# Fitting a minibinder to an MqsA-type zinc finger protein

A phenylalanine sits on a strand at the heart of this site, where a binder's strand and helix can both reach its ring. It belongs to our target, a bacterial MqsA-type zinc finger domain-containing protein.

The target sequence: MKYIDEKCAVCGGQMIEKKVEKLLRGGKNMASVNVTAEVCLHCGERFYSPQIIERFEEIELELEREKTQNFQMVGHAFQIAF

The starting minibinder, 64 residues long: MKVEIRREGDIFIVYFFETPDSETPIVMIEIPMSALEEDPDELEEVIERWEERAERELERVLEQ

Computed backbone of the complex, before any changes:
Amino acid sequence: MKYIDEKCAVCGGQMIEKKVEKLLRGGKNMASVNVTAEVCLHCGERFYSPQIIERFEEIELELEREKTQNFQMVGHAFQIAF
Amino acid sequence: MKVEIRREGDIFIVYFFETPDSETPIVMIEIPMSALEEDPDELEEVIERWEERAERELERVLEQ
């Protein structure tokens, strides 16, 4: 567990560095990715660094362009008409 | 610095951009709504504190 010197801007709580799951959307596709973020132990606020954001944008573009042949399929999503 | 706010379910997502013309944020923050009181001004104060942090992160990237 890695403690971060910065305090949570919301509640002043202790920030730690940990892996989190982030859902990303691109076009009609979605993916789950595990990335390192700063997380507040008290309120759960998440901070993502510039390097991680760059990775998110690359993944979102791959999803939009359907360049997903190397991604692991984990299930299906459905559109429901109402 | 430009700030954009989006709500996804029970969280606010706050994006910080270096300039108004930037297409890529330099910092992204997710704030659970449960972490905020019912005061709408609290979110603005939080964003101001994060703006200070975002400027420091930008400086680190640029190695100023």
């Amino acid at each position: 567990m890695k403690y971060i010197d910065e305090k949570c801007a919301v509640c002043g709580g202790q920030m730690i560095e940990k892996k989190v799951e982030k859902l990303l959307r691109g076009g009609k596709n979605m993916a789950s990715v595990n990335v390192t973020a700063e997380v507040c132990l008290h309120c759960g606020e998440r901070f993502y660094s510039p390097q991680i954001i760059e990775r998110f944008e690359e993944i979102e573009l791959e999803l939009e362009r359907e360049k997903t042949q190397n991604f692991q399929m984990v299930g299906h999503a459905f559109q429901i008409a109402f | 610095m430009k700030v954009e706010i989006r709500r996804e379910g029970d969280i606010f997502i706050v994006y910080f951009f270096e300039t108004p013309d930037s297409e890529t944020p330099i910092v992204m923050i997710e704030i659970p709504m449960s972490a905020l009181e019912e005061d709408p001004d609290e979110l603005e104060e939080v964003i101001e504190r994060w703006e200070e942090r975002a400027e420091r992160e930008l400086e680190r990237v640029l190695e100023q």

Every structure and every effect on binding here comes from computational prediction, and none has been measured.

The binder's third strand pairs through backbone hydrogen bonds with target Arg46 and Tyr48, while its helix lies across target Ala9, Val10 and Phe47. Each candidate makes mutations in the best binder so far, the incumbent, and is compared with it.

## The paired strand and its surroundings

What happens with aspartate in place of Glu30 on the third strand and tyrosine in place of Trp50 on the helix? The modelled interface improves, and this candidate becomes the incumbent. Asp30 gives up the salt bridge to target Arg46 but keeps its backbone pairing there, along with the salt bridge to target Lys22 and the hydrogen bond to target Tyr48. Tyr50, like tryptophan, rests on target Ala9 and Phe47 and hydrogen-bonds to target Glu45. Smaller side chains may fit more easily, though neither mutation can be credited alone.

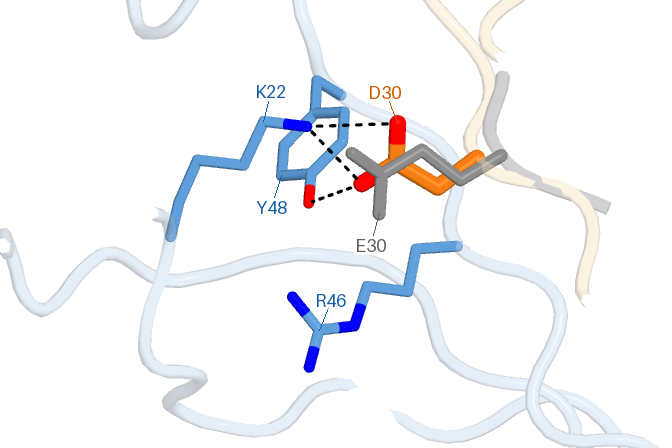
Aspartate in place of Glu30 beside target Lys22, Arg46 and Tyr48, with the old side chain gray, the new one orange and target residues blue. These views use one predicted model apiece and draw its polar contacts as dashes; only those that persist from model to model count as bonds in the text.

How about glutamine in place of Glu23, in a loop? Predicted affinity is essentially unchanged, so the incumbent stays. The glutamate only grazes target Glu57, and glutamine finds no lasting partner.

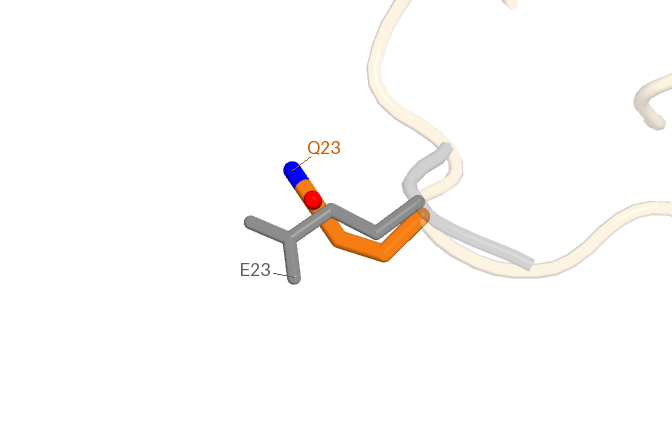
Glutamine in place of Glu23, with no target residue near enough to draw.

And aspartate in place of both Glu8, on the first strand, and Glu23? The pair is predicted to be tolerated, without displacing the incumbent. Asp8 still forms a salt bridge with target Arg25, and Asp23 still brushes target Glu57, so the shorter acids appear to do the same work.

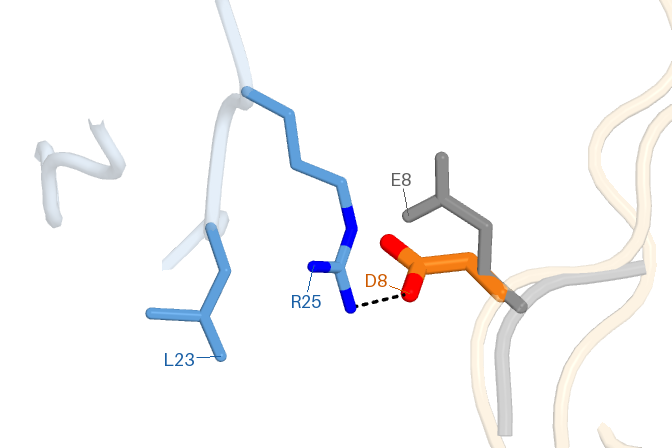
Aspartate in place of Glu8, near target Leu23 and Arg25.

What does alanine in place of Ile29 do on the third strand? It is predicted to stabilize the complex and is carried forward. Isoleucine presses against target Glu45 and Phe47, which alanine scarcely reaches. Meanwhile, binder Val27 gains contact with target Pro50, binder Thr24 hydrogen-bonds to target Glu57, and binder Arg53 forms a salt bridge with target Glu6. Removing bulk may let the surrounding interface settle closer.

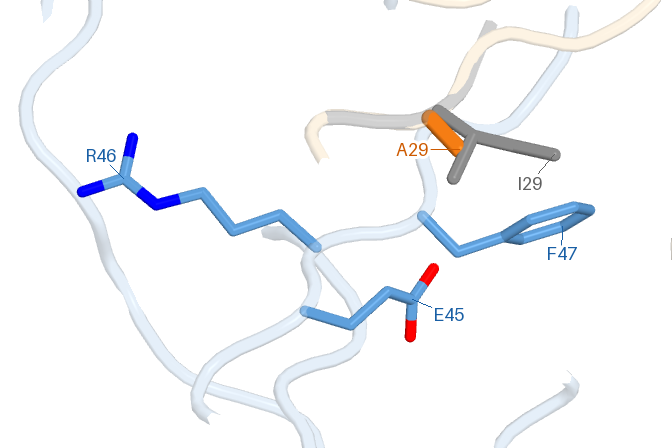
Alanine in place of Ile29, facing target Glu45, Arg46 and Phe47.

What of glutamine in place of Ile26 on that strand, with asparagine in place of Leu36 in the following loop? Predicted affinity is far lower, and the candidate is dropped. Ile26 lightly meets target Ser49, Pro50 and Ile53, and Leu36 skims target Val10, but the mutant cannot be placed reliably on the target. Such faint contacts do not explain the loss; perhaps these hydrophobic residues support the binder's own fold.

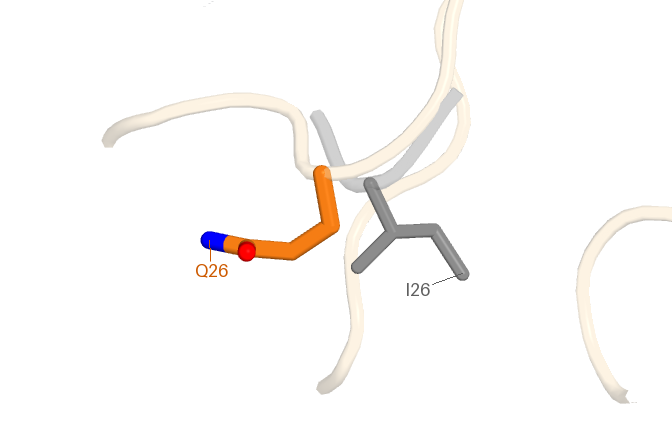
Glutamine in place of Ile26, with no target residue within drawing range.

## The far end of the helix

Would isoleucine in place of binder Glu57 change things? It is predicted to be severely damaging and is discarded. The glutamate lies against target Phe47, close to the like charge of target Glu38. Isoleucine removes that charge and touches target Tyr3, Phe47 and Pro50. This sounds favorable, so the contacts leave the result unexplained.

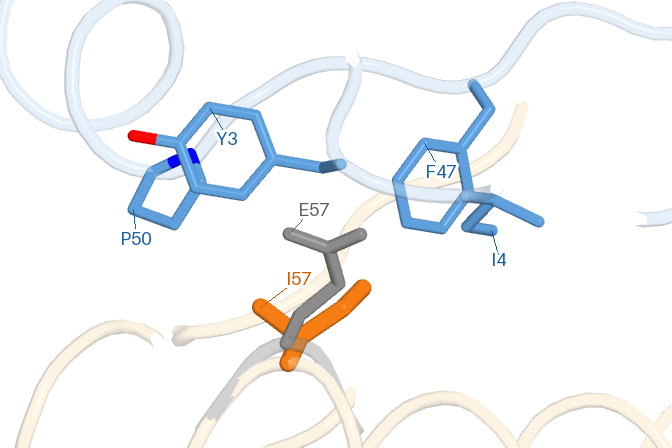
Isoleucine in place of Glu57, among target Tyr3, Ile4, Phe47 and Pro50.

Next door, what follows from tyrosine in place of Arg56? It is predicted to impair binding, so arginine stays. The salt bridge to target Glu6 disappears, the neutral ring makes no steady contact instead, and binder Glu57 slips off target Phe47.

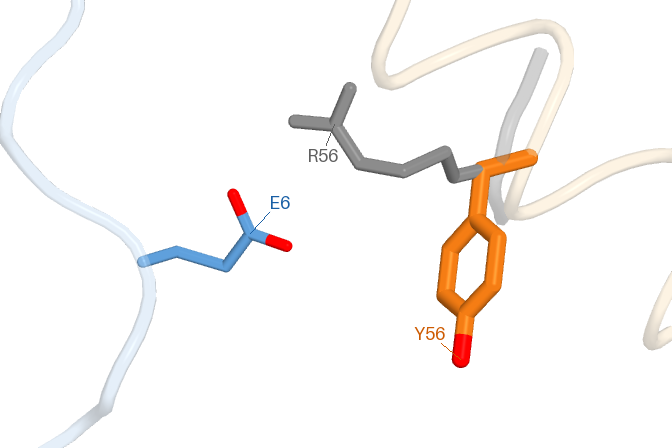
Tyrosine in place of Arg56, near target Glu6.

## Across strand, loop and helix

What do you expect from glutamate in place of Met28 on the third strand and alanine in place of Val46 on the helix? Together they are predicted to be advantageous, giving a new incumbent. Glu28 keeps the backbone pairing with target Tyr48 and trades methionine's hydrophobic contacts with target Ile53 and Phe56 for a salt bridge to target Lys22. Ala46 lets go of target Ala9 but still meets target Val10. The new charge pair is a plausible cause, although its effect is not isolated.

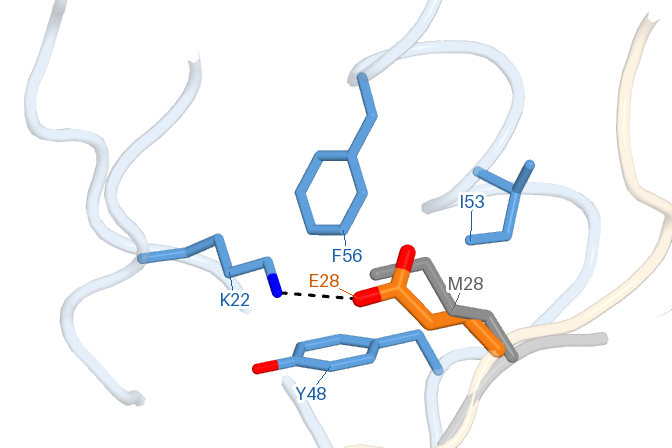
Glutamate in place of Met28, with target Lys22, Tyr48, Ile53 and Phe56.

Does proline in place of Glu23 matter? The modelled interface is about as good as before, and the incumbent remains. Neither residue holds on to the target, and the loop seems to accept proline's restricted backbone.

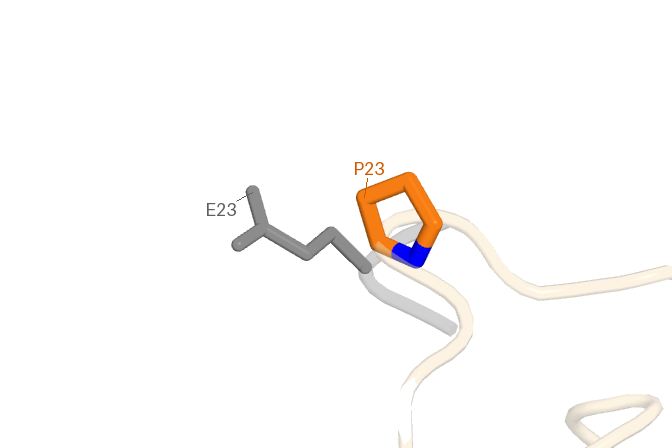
Proline in place of Glu23, with no target residue close enough to show.

What about arginine in place of binder Glu45 and glutamine in place of Arg53, both on the helix? The pair is predicted to destabilize the complex greatly and is rejected. Binder position 45 has no steady target contact either way. Gln53 still lies against target Glu6 and Phe47, but arginine's salt bridges to target Glu6 and Glu38 give way to a hydrogen bond with the latter. Losing a positive charge beside these acids is the likelier cause.

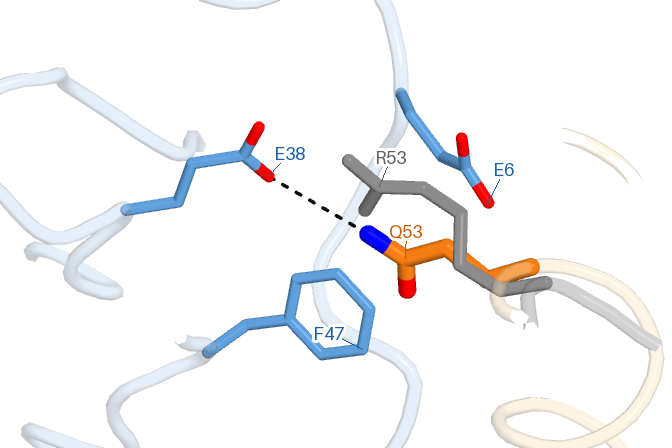
Glutamine in place of Arg53, beside target Glu6, Glu38 and Phe47.

How does proline in place of Glu23 fare alongside valine in place of Ile26? Predicted affinity hardly moves, and neither is kept. Proline stays clear of the target, while valine preserves the light touch on target Ser49, Pro50 and Ile53, as one might expect of another branched hydrophobic residue.

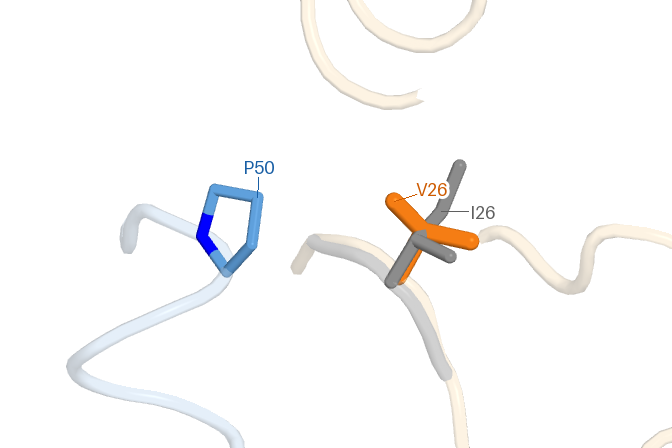
Valine in place of Ile26, near target Pro50.

And proline in place of Glu23 with arginine in place of Glu51 on the helix? This too is predicted to be tolerated, leaving the incumbent as it is. Neither position engages the target before or after, which may be why even a charge reversal matters so little.

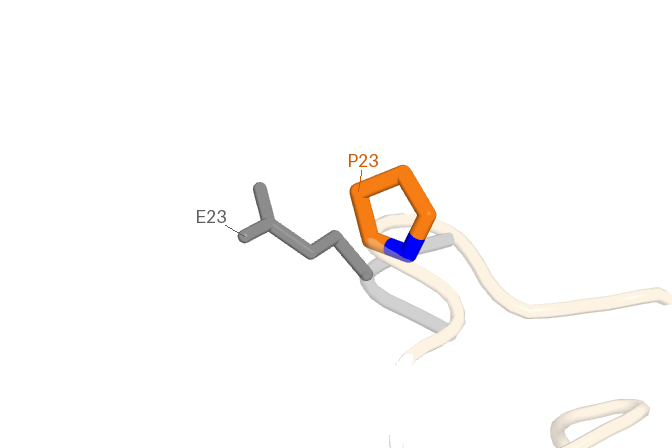
Proline in place of Glu23, too far from the target for any of its residues to appear.

## The strand beside target Lys22 and Arg46

What happens with asparagine in place of Asp30? The modelled interface deteriorates, so aspartate is retained. Asparagine keeps the hydrogen bonds to the backbone of target Arg46 and to target Tyr48, but no longer nestles against them, and the salt bridge to target Lys22 becomes a hydrogen bond. Since the two side chains are nearly the same size, the charge probably matters.

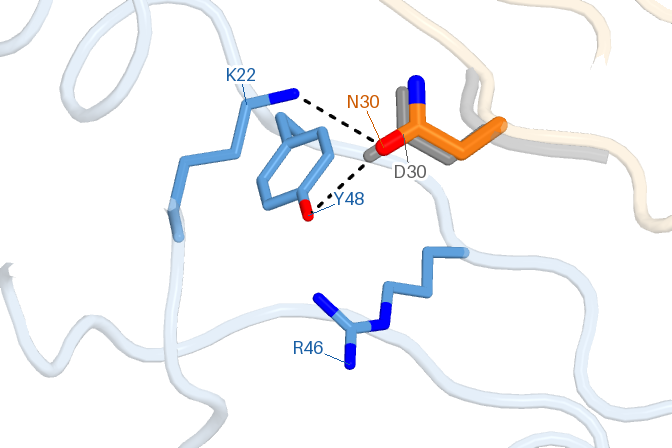
Asparagine in place of Asp30, with target Lys22, Arg46 and Tyr48.

What of alanine in place of Asp30, plus threonine in place of Pro32? They are predicted to impair binding severely and are set aside. No dependable bound arrangement emerges. Alanine cannot supply aspartate's side-chain bonds to target Lys22 and Tyr48, and threonine may not match proline's fit against target Gly44 and Glu45.

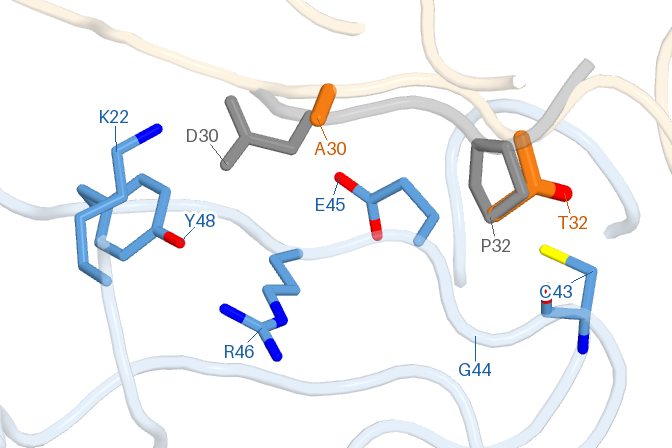
Alanine in place of Asp30 and threonine in place of Pro32, laid onto the incumbent's pose near target Lys22, Gly44, Glu45, Arg46 and Tyr48.

## The helix face and the adjoining strand

How would histidine in place of Ala29 and tyrosine in place of Ala46 do? Predicted affinity is much lower, and both alanines stay. His29 turns a faint contact into a hydrogen bond with target Glu45 and packing against target Phe47, while Tyr46 still meets target Val10. Binder Tyr50, however, loses target Phe47, suggesting that added bulk disturbs the existing fit.

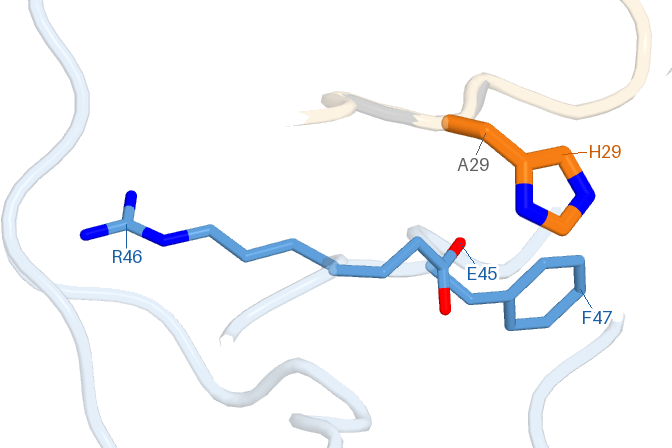
Histidine in place of Ala29, facing target Glu45, Arg46 and Phe47.

What about tryptophan in place of both Ala46 and Arg49? The modelled interface deteriorates sharply, and the incumbent stands. Trp46 reaches target Ala9 as well as Val10. Trp49 lies on target Lys7 and Ala9 but lacks arginine's hydrogen bond to that alanine's backbone. Either the lost bond or crowding could outweigh the added contact.

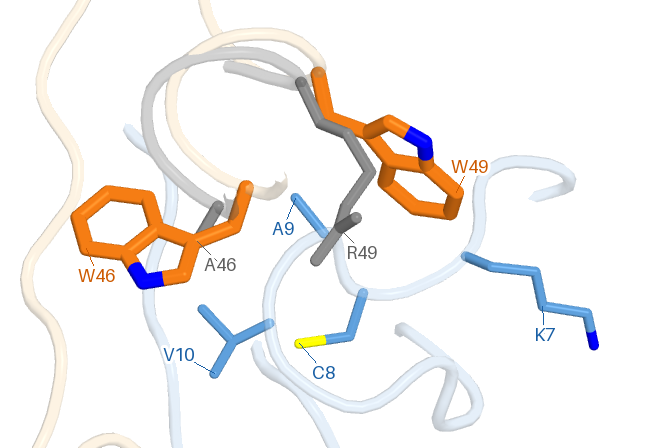
Tryptophan in place of Ala46 and Arg49, over target Lys7, Cys8, Ala9 and Val10.

Where do glutamine in place of Glu28 and histidine in place of Tyr50 lead? They are predicted to be highly damaging and are not adopted. Gln28 keeps the backbone pairing and touches target Ile53, but forfeits the salt bridge to target Lys22. His50 still hydrogen-bonds to target Glu45 without resting against it, and binder Glu57 and Val61 leave target Pro50. Either mutation could be responsible.

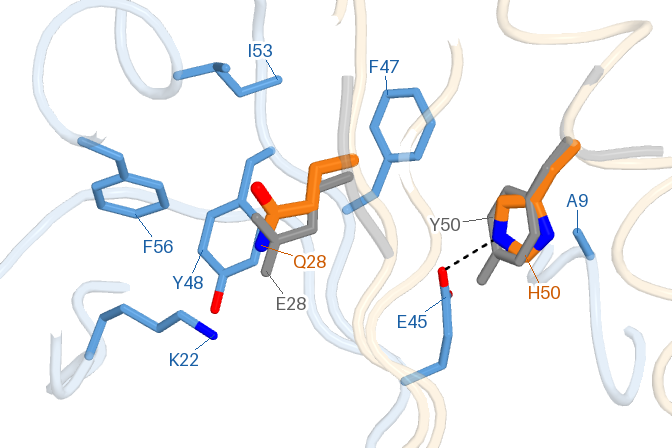
Glutamine in place of Glu28 and histidine in place of Tyr50, with target residues including Lys22, Glu45, Phe47 and Tyr48.

What does asparagine in place of Arg56 do? It is predicted to destabilize the complex greatly, so arginine again remains. As with tyrosine, the salt bridge to target Glu6 vanishes, which points to a need for a long, positive side chain. The contacts do not explain why asparagine costs more.

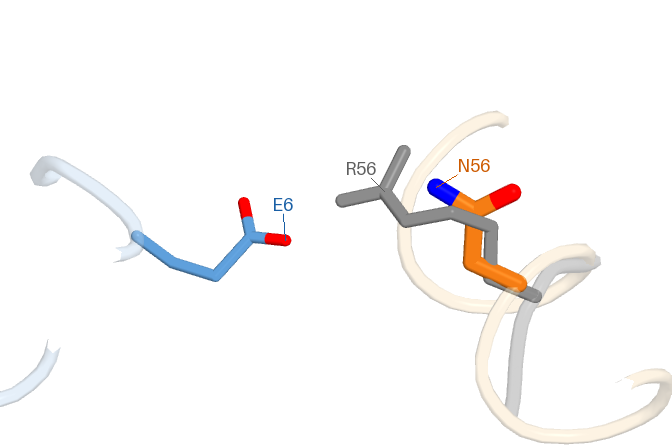
Asparagine in place of Arg56, near target Glu6.

And aspartate in place of Val27 on the strand, with valine in place of Arg49 on the helix? Predicted affinity is far lower, and the incumbent is kept. With no trustworthy placement of the mutant, we can only infer why: aspartate would bring charge to where Val27 meets nonpolar target Phe47 and Pro50, and valine's side chain cannot hydrogen-bond to the backbone of target Ala9.

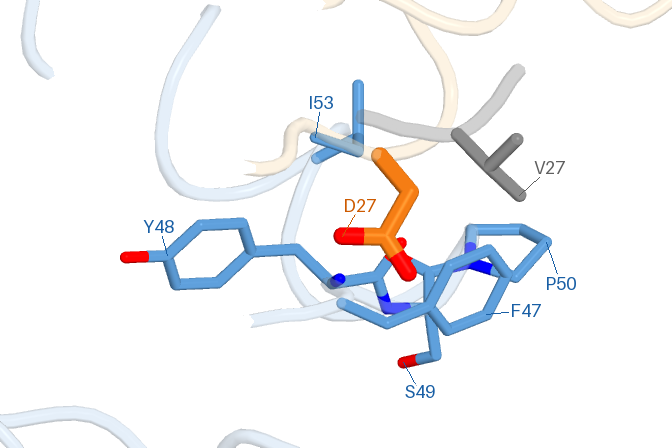
Aspartate in place of Val27, laid onto the incumbent's pose near target Phe47, Tyr48, Ser49, Pro50 and Ile53.

## The interface as a whole

The best design carries glutamate in place of Met28, alanine in place of Ile29, aspartate in place of Glu30, alanine in place of Val46 and tyrosine in place of Trp50. Its interface is modelled with confidence and is predicted to be far better than the starting one.

Its sequence: MKVEIRREGDIFIVYFFETPDSETPIVEADIPMSALEEDPDELEEAIERYEERAERELERVLEQ

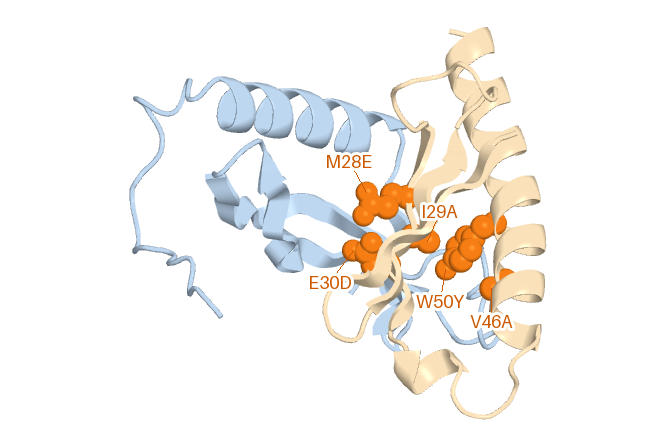
The final complex, with the target pale blue, the binder pale orange and the mutated side chains as orange spheres.

So what does this target want? On the binder's strand, the predictions favor acids at 28 and 30, which face target Lys22 while their backbones pair with target Tyr48 and Arg46. They favor a small residue at 29, with nonpolar Val27 and Pro32 retained on either side.

On the helix, they favor alanine at 46 against target Val10 and tyrosine at 50 against target Glu45 and Phe47, though each was judged only in combination. Arginines complete that face, with 49 reaching the backbone of target Ala9, and 53 and 56 meeting the acidic patch of target Glu6 and Glu38.

Binder positions 23 and 51 appear permissive. The predictions argue against neutralizing the salt-bridging residues, putting isoleucine at 57, and combinations that add bulk at 29, 46 and 49 or polarity at 26, 27 and 36.